Designing a minibinder against lumazine synthase

The target was a bacterial 6,7-dimethyl-8-ribityllumazine synthase, an enzyme of riboflavin biosynthesis. Its site combined two helices with a neighboring loop and strand, offering nonpolar patches, glutamates and exposed backbone.

Target sequence: MARYENILELEPNLNGEDLSIGIVMSRFNIEASEGLLGACVEELMKQGVDAGNVVLVSVPGALEIPLALQKMALTDQFDALIALGAVIRGETYHFEIVSEQSTNGVSTVQLDTGIPIANGILTTNTDDQALARMSQKGAEAARVAIEMANLQRTLDEMEQ

Starting binder, 94 residues: GLEERLAEVAQELLDEIIEEILAADPDDIGVLVRYRDIPDPDDPDQTYRITVTLFRDEDGPGPYDWTVYILATNNNTGQLLLIRAVPLTEEDLQ

The predicted pose of the binder on its target:
Amino acid sequence: MARYENILELEPNLNGEDLSIGIVMSRFNIEASEGLLGACVEELMKQGVDAGNVVLVSVPGALEIPLALQKMALTDQFDALIALGAVIRGETYHFEIVSEQSTNGVSTVQLDTGIPIANGILTTNTDDQALARMSQKGAEAARVAIEMANLQRTLDEMEQ
Amino acid sequence: GLEERLAEVAQELLDEIIEEILAADPDDIGVLVRYRDIPDPDDPDQTYRITVTLFRDEDGPGPYDWTVYILATNNNTGQLLLIRAVPLTEEDLQ
Repeated sequence: MARYENILELEPNLNGEDLSIGIVMSRFNIEASEGLLGACVEELMKQGVDAGNVVLVSVPGALEIPLALQKMALTDQFDALIALGAVIRGETYHFEIVSEQSTNGVSTVQLDTGIPIANGILTTNTDDQALARMSQKGAEAARVAIEMANLQRTLDEMEQ
Repeated sequence: GLEERLAEVAQELLDEIIEEILAADPDDIGVLVRYRDIPDPDDPDQTYRITVTLFRDEDGPGPYDWTVYILATNNNTGQLLLIRAVPLTEEDLQ
């Protein structure tokens, strides 16, 4: 039921059936990235995405994620993409560069290609913070990807 | 066939992780990851990766409740072949 009588509100759609999903995972901080991946893929399956419709690509680090996402988006084979990784503050200031450039790159690819990209890259001060958040973040990224893929289909149908 | 070999390797990796949990202080375990690449018996140019990831389930009933993810992917294409999620309690590890 709409929350407001005179306003059209589209409901979130988390039905993952028939969606094709691409995942780019950073191998840097592999333990956090694998935890993110497991939670993400479990949520995709829970929402109805077929395992055969999921493609996983891994890259050395978060700075490599945007290029892989761009290449996958340009295949036109995916309804949404997901970025997974963990960037954890070290003893040097390169943490800020990696965090900013990886996030900016993901956003740029999404807008340039028009393919929804869920950003599941954790940026934390410690390993323990990343481990504590990885399950929720991974599942959230899956739900964002599904919802945005479905929203885009709905909006595309309105243009018809 | 391939599915039987993937399941066998997944079980071997899970057994290795369980042994590591049993030998360790549970408070020191954040996440454990093991993987193995296996060749396709019918196509020597294809390999598959089985990855078993264990971590504490922060939303579980206790500090010893773990979740295990078992994933199988084709290394050449990235295609996901299998995912299983197995929650473990301390009783499951006895």

The binder presented a four-stranded sheet. Its first two strands met target E31, E34, L131, M134 and S135, its third crossed the helix around target G38, and its fourth paired with the backbone of target V54 and L56. Each round modified the best design so far, the incumbent. All structures and outcomes here were computed, and none was measured.

Round 1. By the model's reckoning, the variant with A23→E and V31→I bound more strongly than the starting design. Binder position 23, in the first helix, made no lasting contact either way. On the first strand, isoleucine covered target E31, L131 and M134 as valine had, perhaps more snugly with its extra carbon. Binder I83 also reached target G38. Both swaps were carried forward.

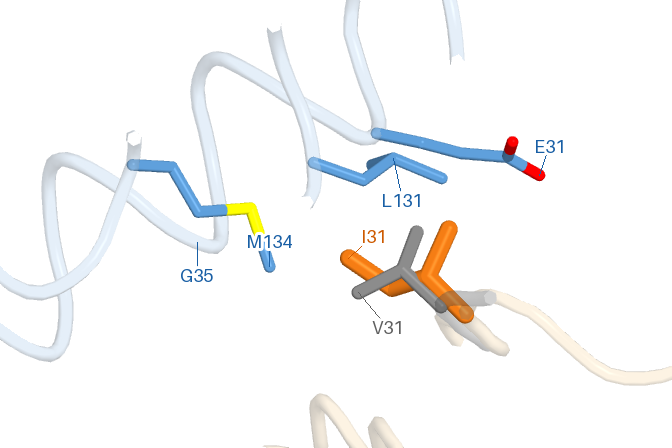
V31→I beside target E31, L131 and M134, with the old side chain gray, the new one orange and target residues blue. These views use one predicted model apiece and draw its polar contacts as dashes; the text follows the consensus of the predictions, so the two can differ.

Round 2. Set against the incumbent, the I31→V variant was predicted to bind more weakly. Valine touched the same target residues, while binder I83 lost target G38 and binder F55 gained target S135. Because E23 stayed, this reversal suggested that isoleucine had contributed to the earlier gain. The binder kept I31.

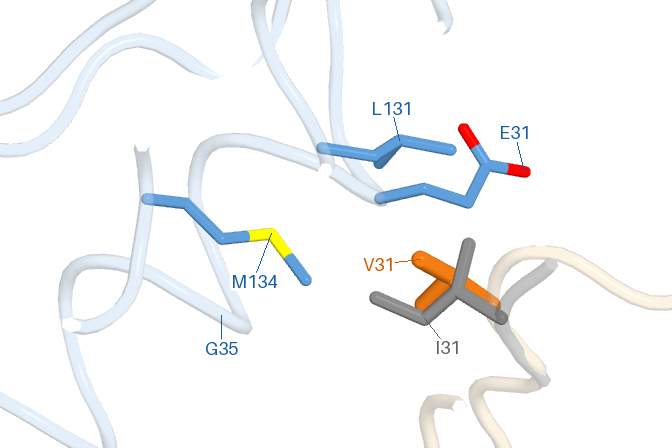
I31→V near target E31, L131 and M134.

Round 3. With V33→N, predicted affinity fell far below the incumbent's. Valine, on the first strand, had rested against target E31 and E34, and the variant could not be placed reliably. Glutamate has a nonpolar stem beneath its charge, which may suit valine better than a polar amide. Asparagine also tends to fit strands poorly.

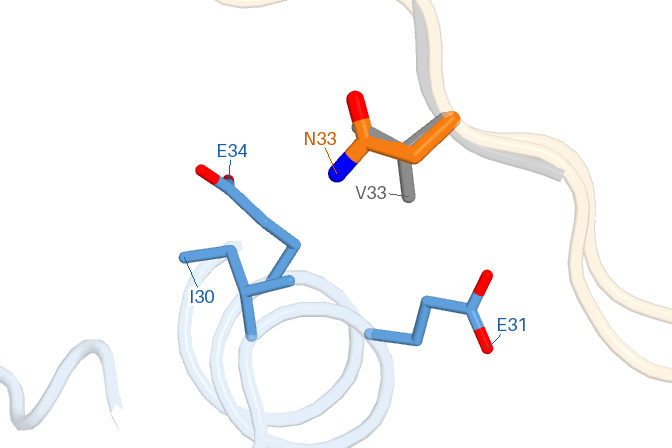
V33→N overlaid on the earlier pose, near target E31 and E34.

Round 4. Following L71→Y, modelled binding was sharply reduced. Like leucine, this third-strand tyrosine touched target L37, and it added a hydrogen bond to target E34. However, binder I83 lost target G38 and E42. The ring may have propped the sheet away from the helix, costing more than the new bond repaid.

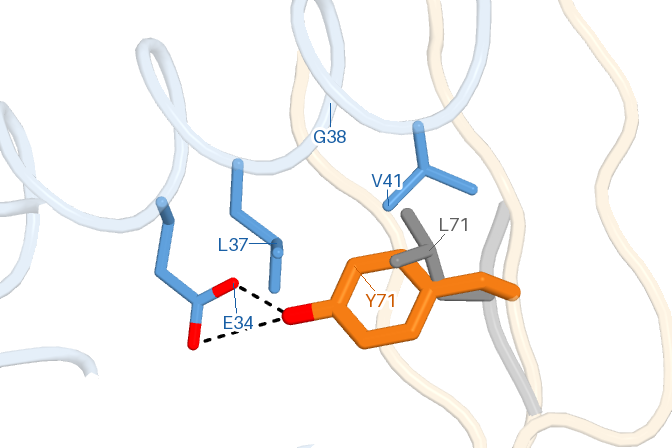
L71→Y among target E34, L37, G38 and V41.

Round 5. Against the incumbent, the L81→I variant tied on predicted affinity. Either side chain on the fourth strand only grazed target A51, so a change of branching probably mattered little. Binder F55 picked up target S135 without evident benefit, and L81 stayed.

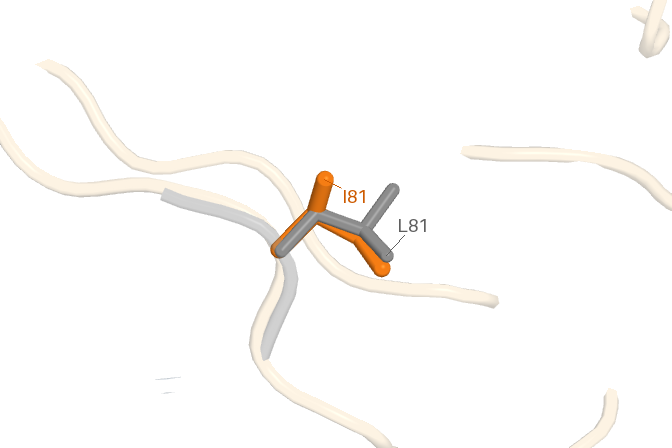
L81→I, with no target residue close enough to be drawn.

Round 6. The model rated the variant with I31→M and L80→A a far weaker binder than the incumbent. No trustworthy pose emerged. Binder I31 had covered target E31, L131 and M134, while L80 had lain against target A51 and V54, bonding to the latter's backbone. Methionine is more flexible and alanine much smaller, and either could have loosened the fit.

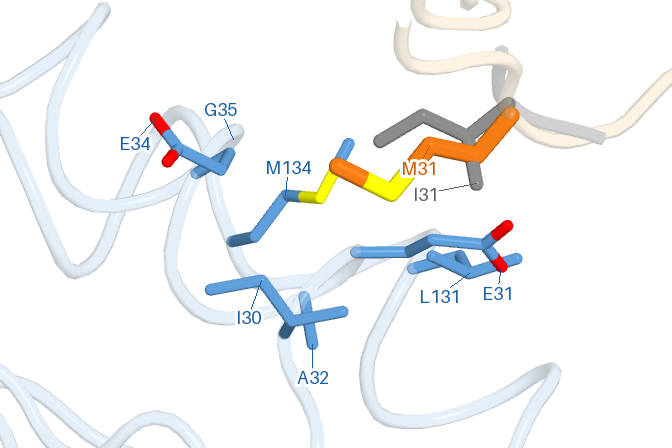
I31→M overlaid on the earlier pose, near target E31, L131 and M134.

Round 7. Compared with the incumbent, the variant with Y69→R and L80→A was expected to bind far more weakly. Its placement was uncertain. On the third strand, tyrosine had covered target G38 and A39 and hydrogen-bonded to target E42. Arginine could pair with glutamate, but lacks a ring to lie across those small residues. With L80 also trimmed, the blame could not be divided.

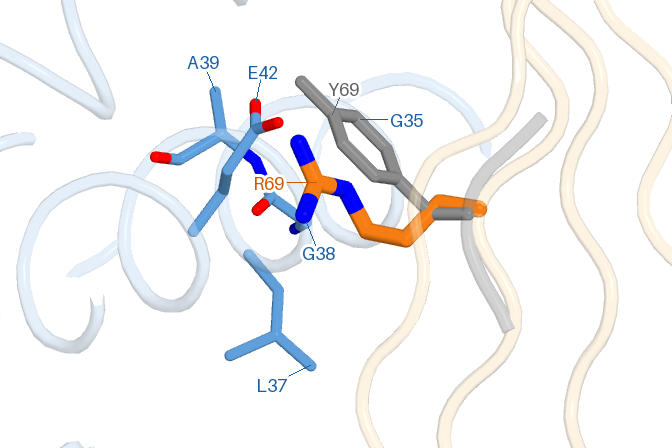
Y69→R overlaid on the earlier pose, near target G38, A39 and E42.

Round 8. Under Y69→L and I83→V, computed affinity dropped steeply from the incumbent's. The model found no dependable arrangement. Leucine could not supply tyrosine's hydrogen bond to target E42, and valine shortened a fourth-strand side chain that had touched target G38, V41, E42 and M45. Together they may have left that helix poorly covered.

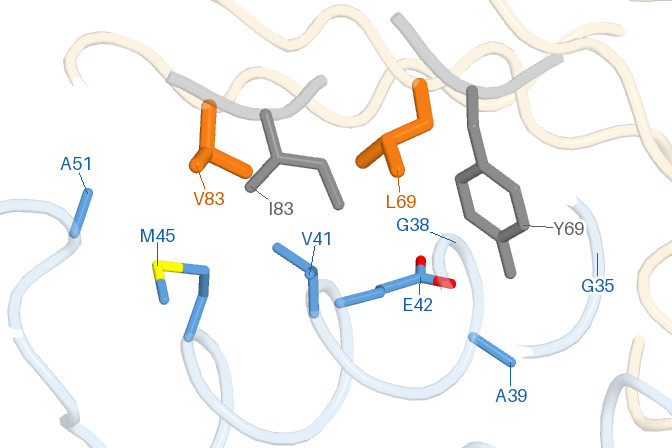
I83→V and Y69→L near target G38, A39, V41, E42 and M45.

Round 9. After V33→K and F55→I, predicted binding was greatly reduced. The variant had no convincing pose, leaving in doubt the contacts of binder position 33 with target E31 and E34, and of second-strand position 55 with target M134. Lysine's charge looked complementary, yet round 3 suggested that position 33 needed a compact, nonpolar residue. Isoleucine's part remained unresolved.

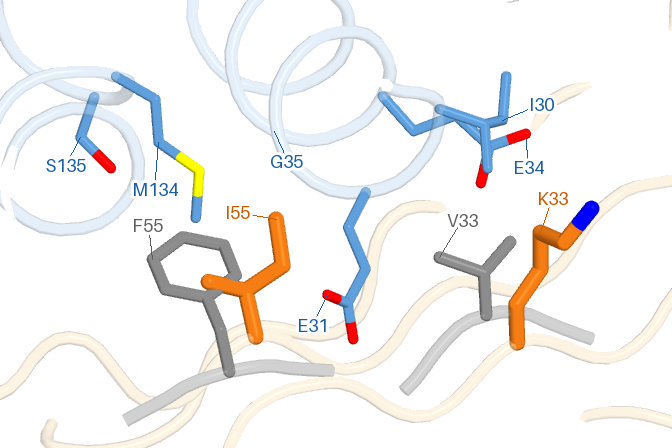
V33→K and F55→I near target E31, E34 and M134.

Round 10. Against the incumbent, the F55→V variant won on predicted affinity. Valine kept phenylalanine's contact with target M134, while binder I83 lost target G38 and E42, so the contacts did not explain the gain. A small, strand-favoring residue may have sat more easily here, though the similar isoleucine had not rescued round 9. This variant became the incumbent.

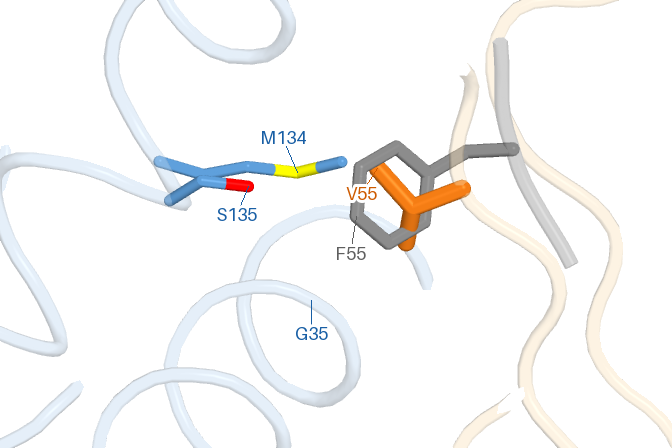
F55→V beside target M134 and S135.

Round 11. In the model's estimate, Q79→L with L80→V made a much weaker binder than the incumbent. On the fourth strand, leucine merely touched target G52, where glutamine had hydrogen-bonded to the backbone. Valine retained L80's contacts with target A51 and V54, backbone bond included. Binder T73 gained target L56 and I83 gained target A51, but the missing bond or the shorter side chain at 80 may have mattered more.

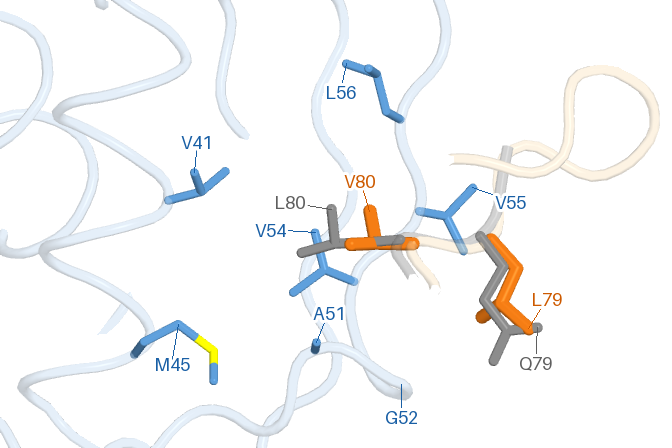
L80→V and Q79→L near target A51, G52 and V54.

Round 12. Next to the incumbent, the I31→R variant was computed to bind far more weakly. It could not be docked with any certainty. Although target E31 offered an opposite charge, isoleucine had also covered target L131 and M134, a greasy patch probably ill suited to a long, charged side chain.

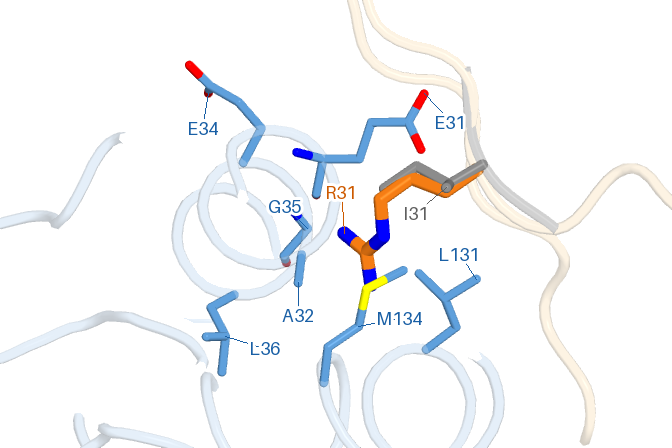
I31→R overlaid on the earlier pose, near target E31, L131 and M134.

Round 13. With Q79→R, predicted affinity stayed near the incumbent's. Arginine preserved the hydrogen bond to the backbone of target G52 and added contact with target V55. This fitted the idea that the position benefited from a hydrogen-bond donor, which leucine's side chain lacked. The binder kept Q79.

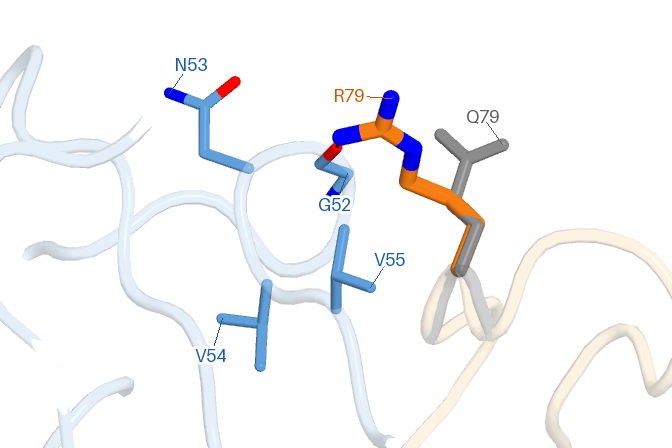
Q79→R beside target G52 and V55.

Round 14. Following L71→F and A85→I, modelled binding was reduced. Phenylalanine extended position 71's reach from target L37 to G38 and V41, and fourth-strand isoleucine touched target E42 as alanine had. Binder I83 gained target A51, but Y69 lost target A39 and L80 lost target A51. As in round 4, added bulk may have displaced neighbors, though either swap could have been responsible.

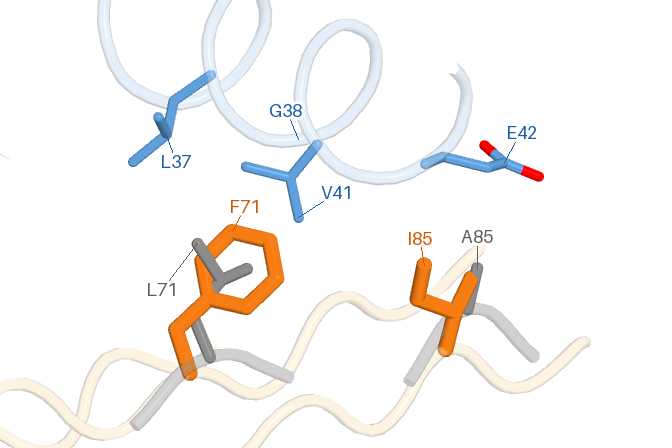
L71→F and A85→I near target L37, G38, V41 and E42.

Round 15. Against the incumbent, the variant with I31→V and P39→V drew level on predicted affinity. Valine again met target E31, L131 and M134, binder position 39 had no persistent contact before or after, and binder I83 regained target E42. The penalty of round 2 did not recur, perhaps offset by P39→V or the intervening F55→V. Neither new swap was kept.

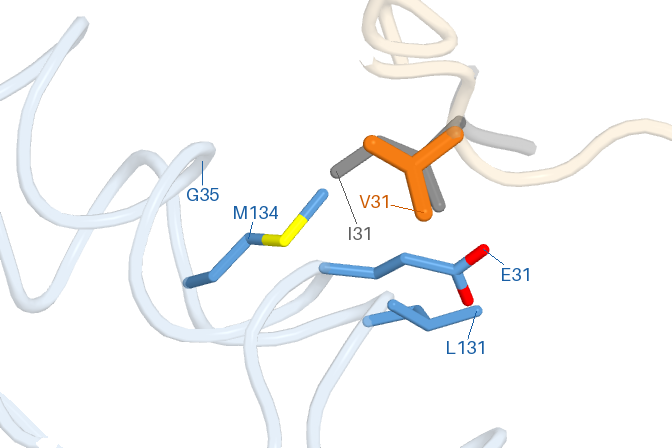
I31→V beside target E31, L131 and M134.

Round 16. By the model's reckoning, the variant with I83→F and R84→E was a stronger binder than the incumbent. Phenylalanine held target V41 and M45 and added E42, while binder T73 gained target L56. Neither residue at binder position 84 made steady contact. Broader coverage by the ring was a plausible cause, but a charge effect could not be excluded. Both swaps were kept.

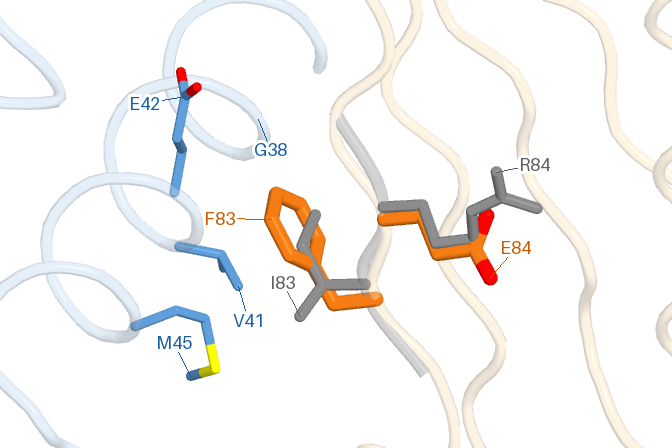
I83→F and R84→E, with target V41, E42 and M45.

That variant was the best overall, carrying A23→E, V31→I, F55→V, I83→F and R84→E. It had a confidently modelled interface and was predicted to bind far better than the starting design.

Final binder: GLEERLAEVAQELLDEIIEEILEADPDDIGILVRYRDIPDPDDPDQTYRITVTLVRDEDGPGPYDWTVYILATNNNTGQLLLFEAVPLTEEDLQ

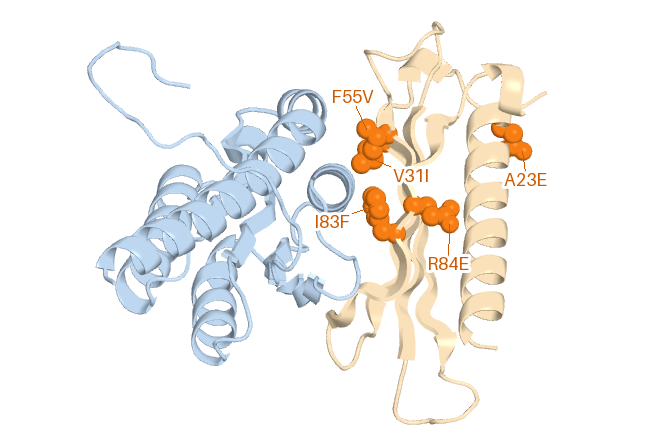
The final complex, with the target pale blue, the binder pale orange and side chains that differ from the start as orange spheres.

For this target, the predictions favored a largely nonpolar sheet with compact side chains: isoleucine at binder position 31 over target L131 and M134 (valine sometimes sufficed), valine at 33 against target E31 and E34, valine at 55 against target M134, and leucine at 71 against target L37. Rings appeared to suit binder positions 69, where tyrosine bonded to target E42, and 83, over target V41 and M45. Along the target's strand and loop, the best design used backbone pairing from binder G78 and L80, plus a hydrogen-bond donor at 79. The support for 69, 80 and 83 came from paired swaps and was less certain.

The predictions argued against arginine at binder position 31, polar residues at 33, rings at 71 and, more tentatively, shortening L80 or replacing Y69. Around this site's glutamates, close nonpolar fit seemed to count for more than opposite charge.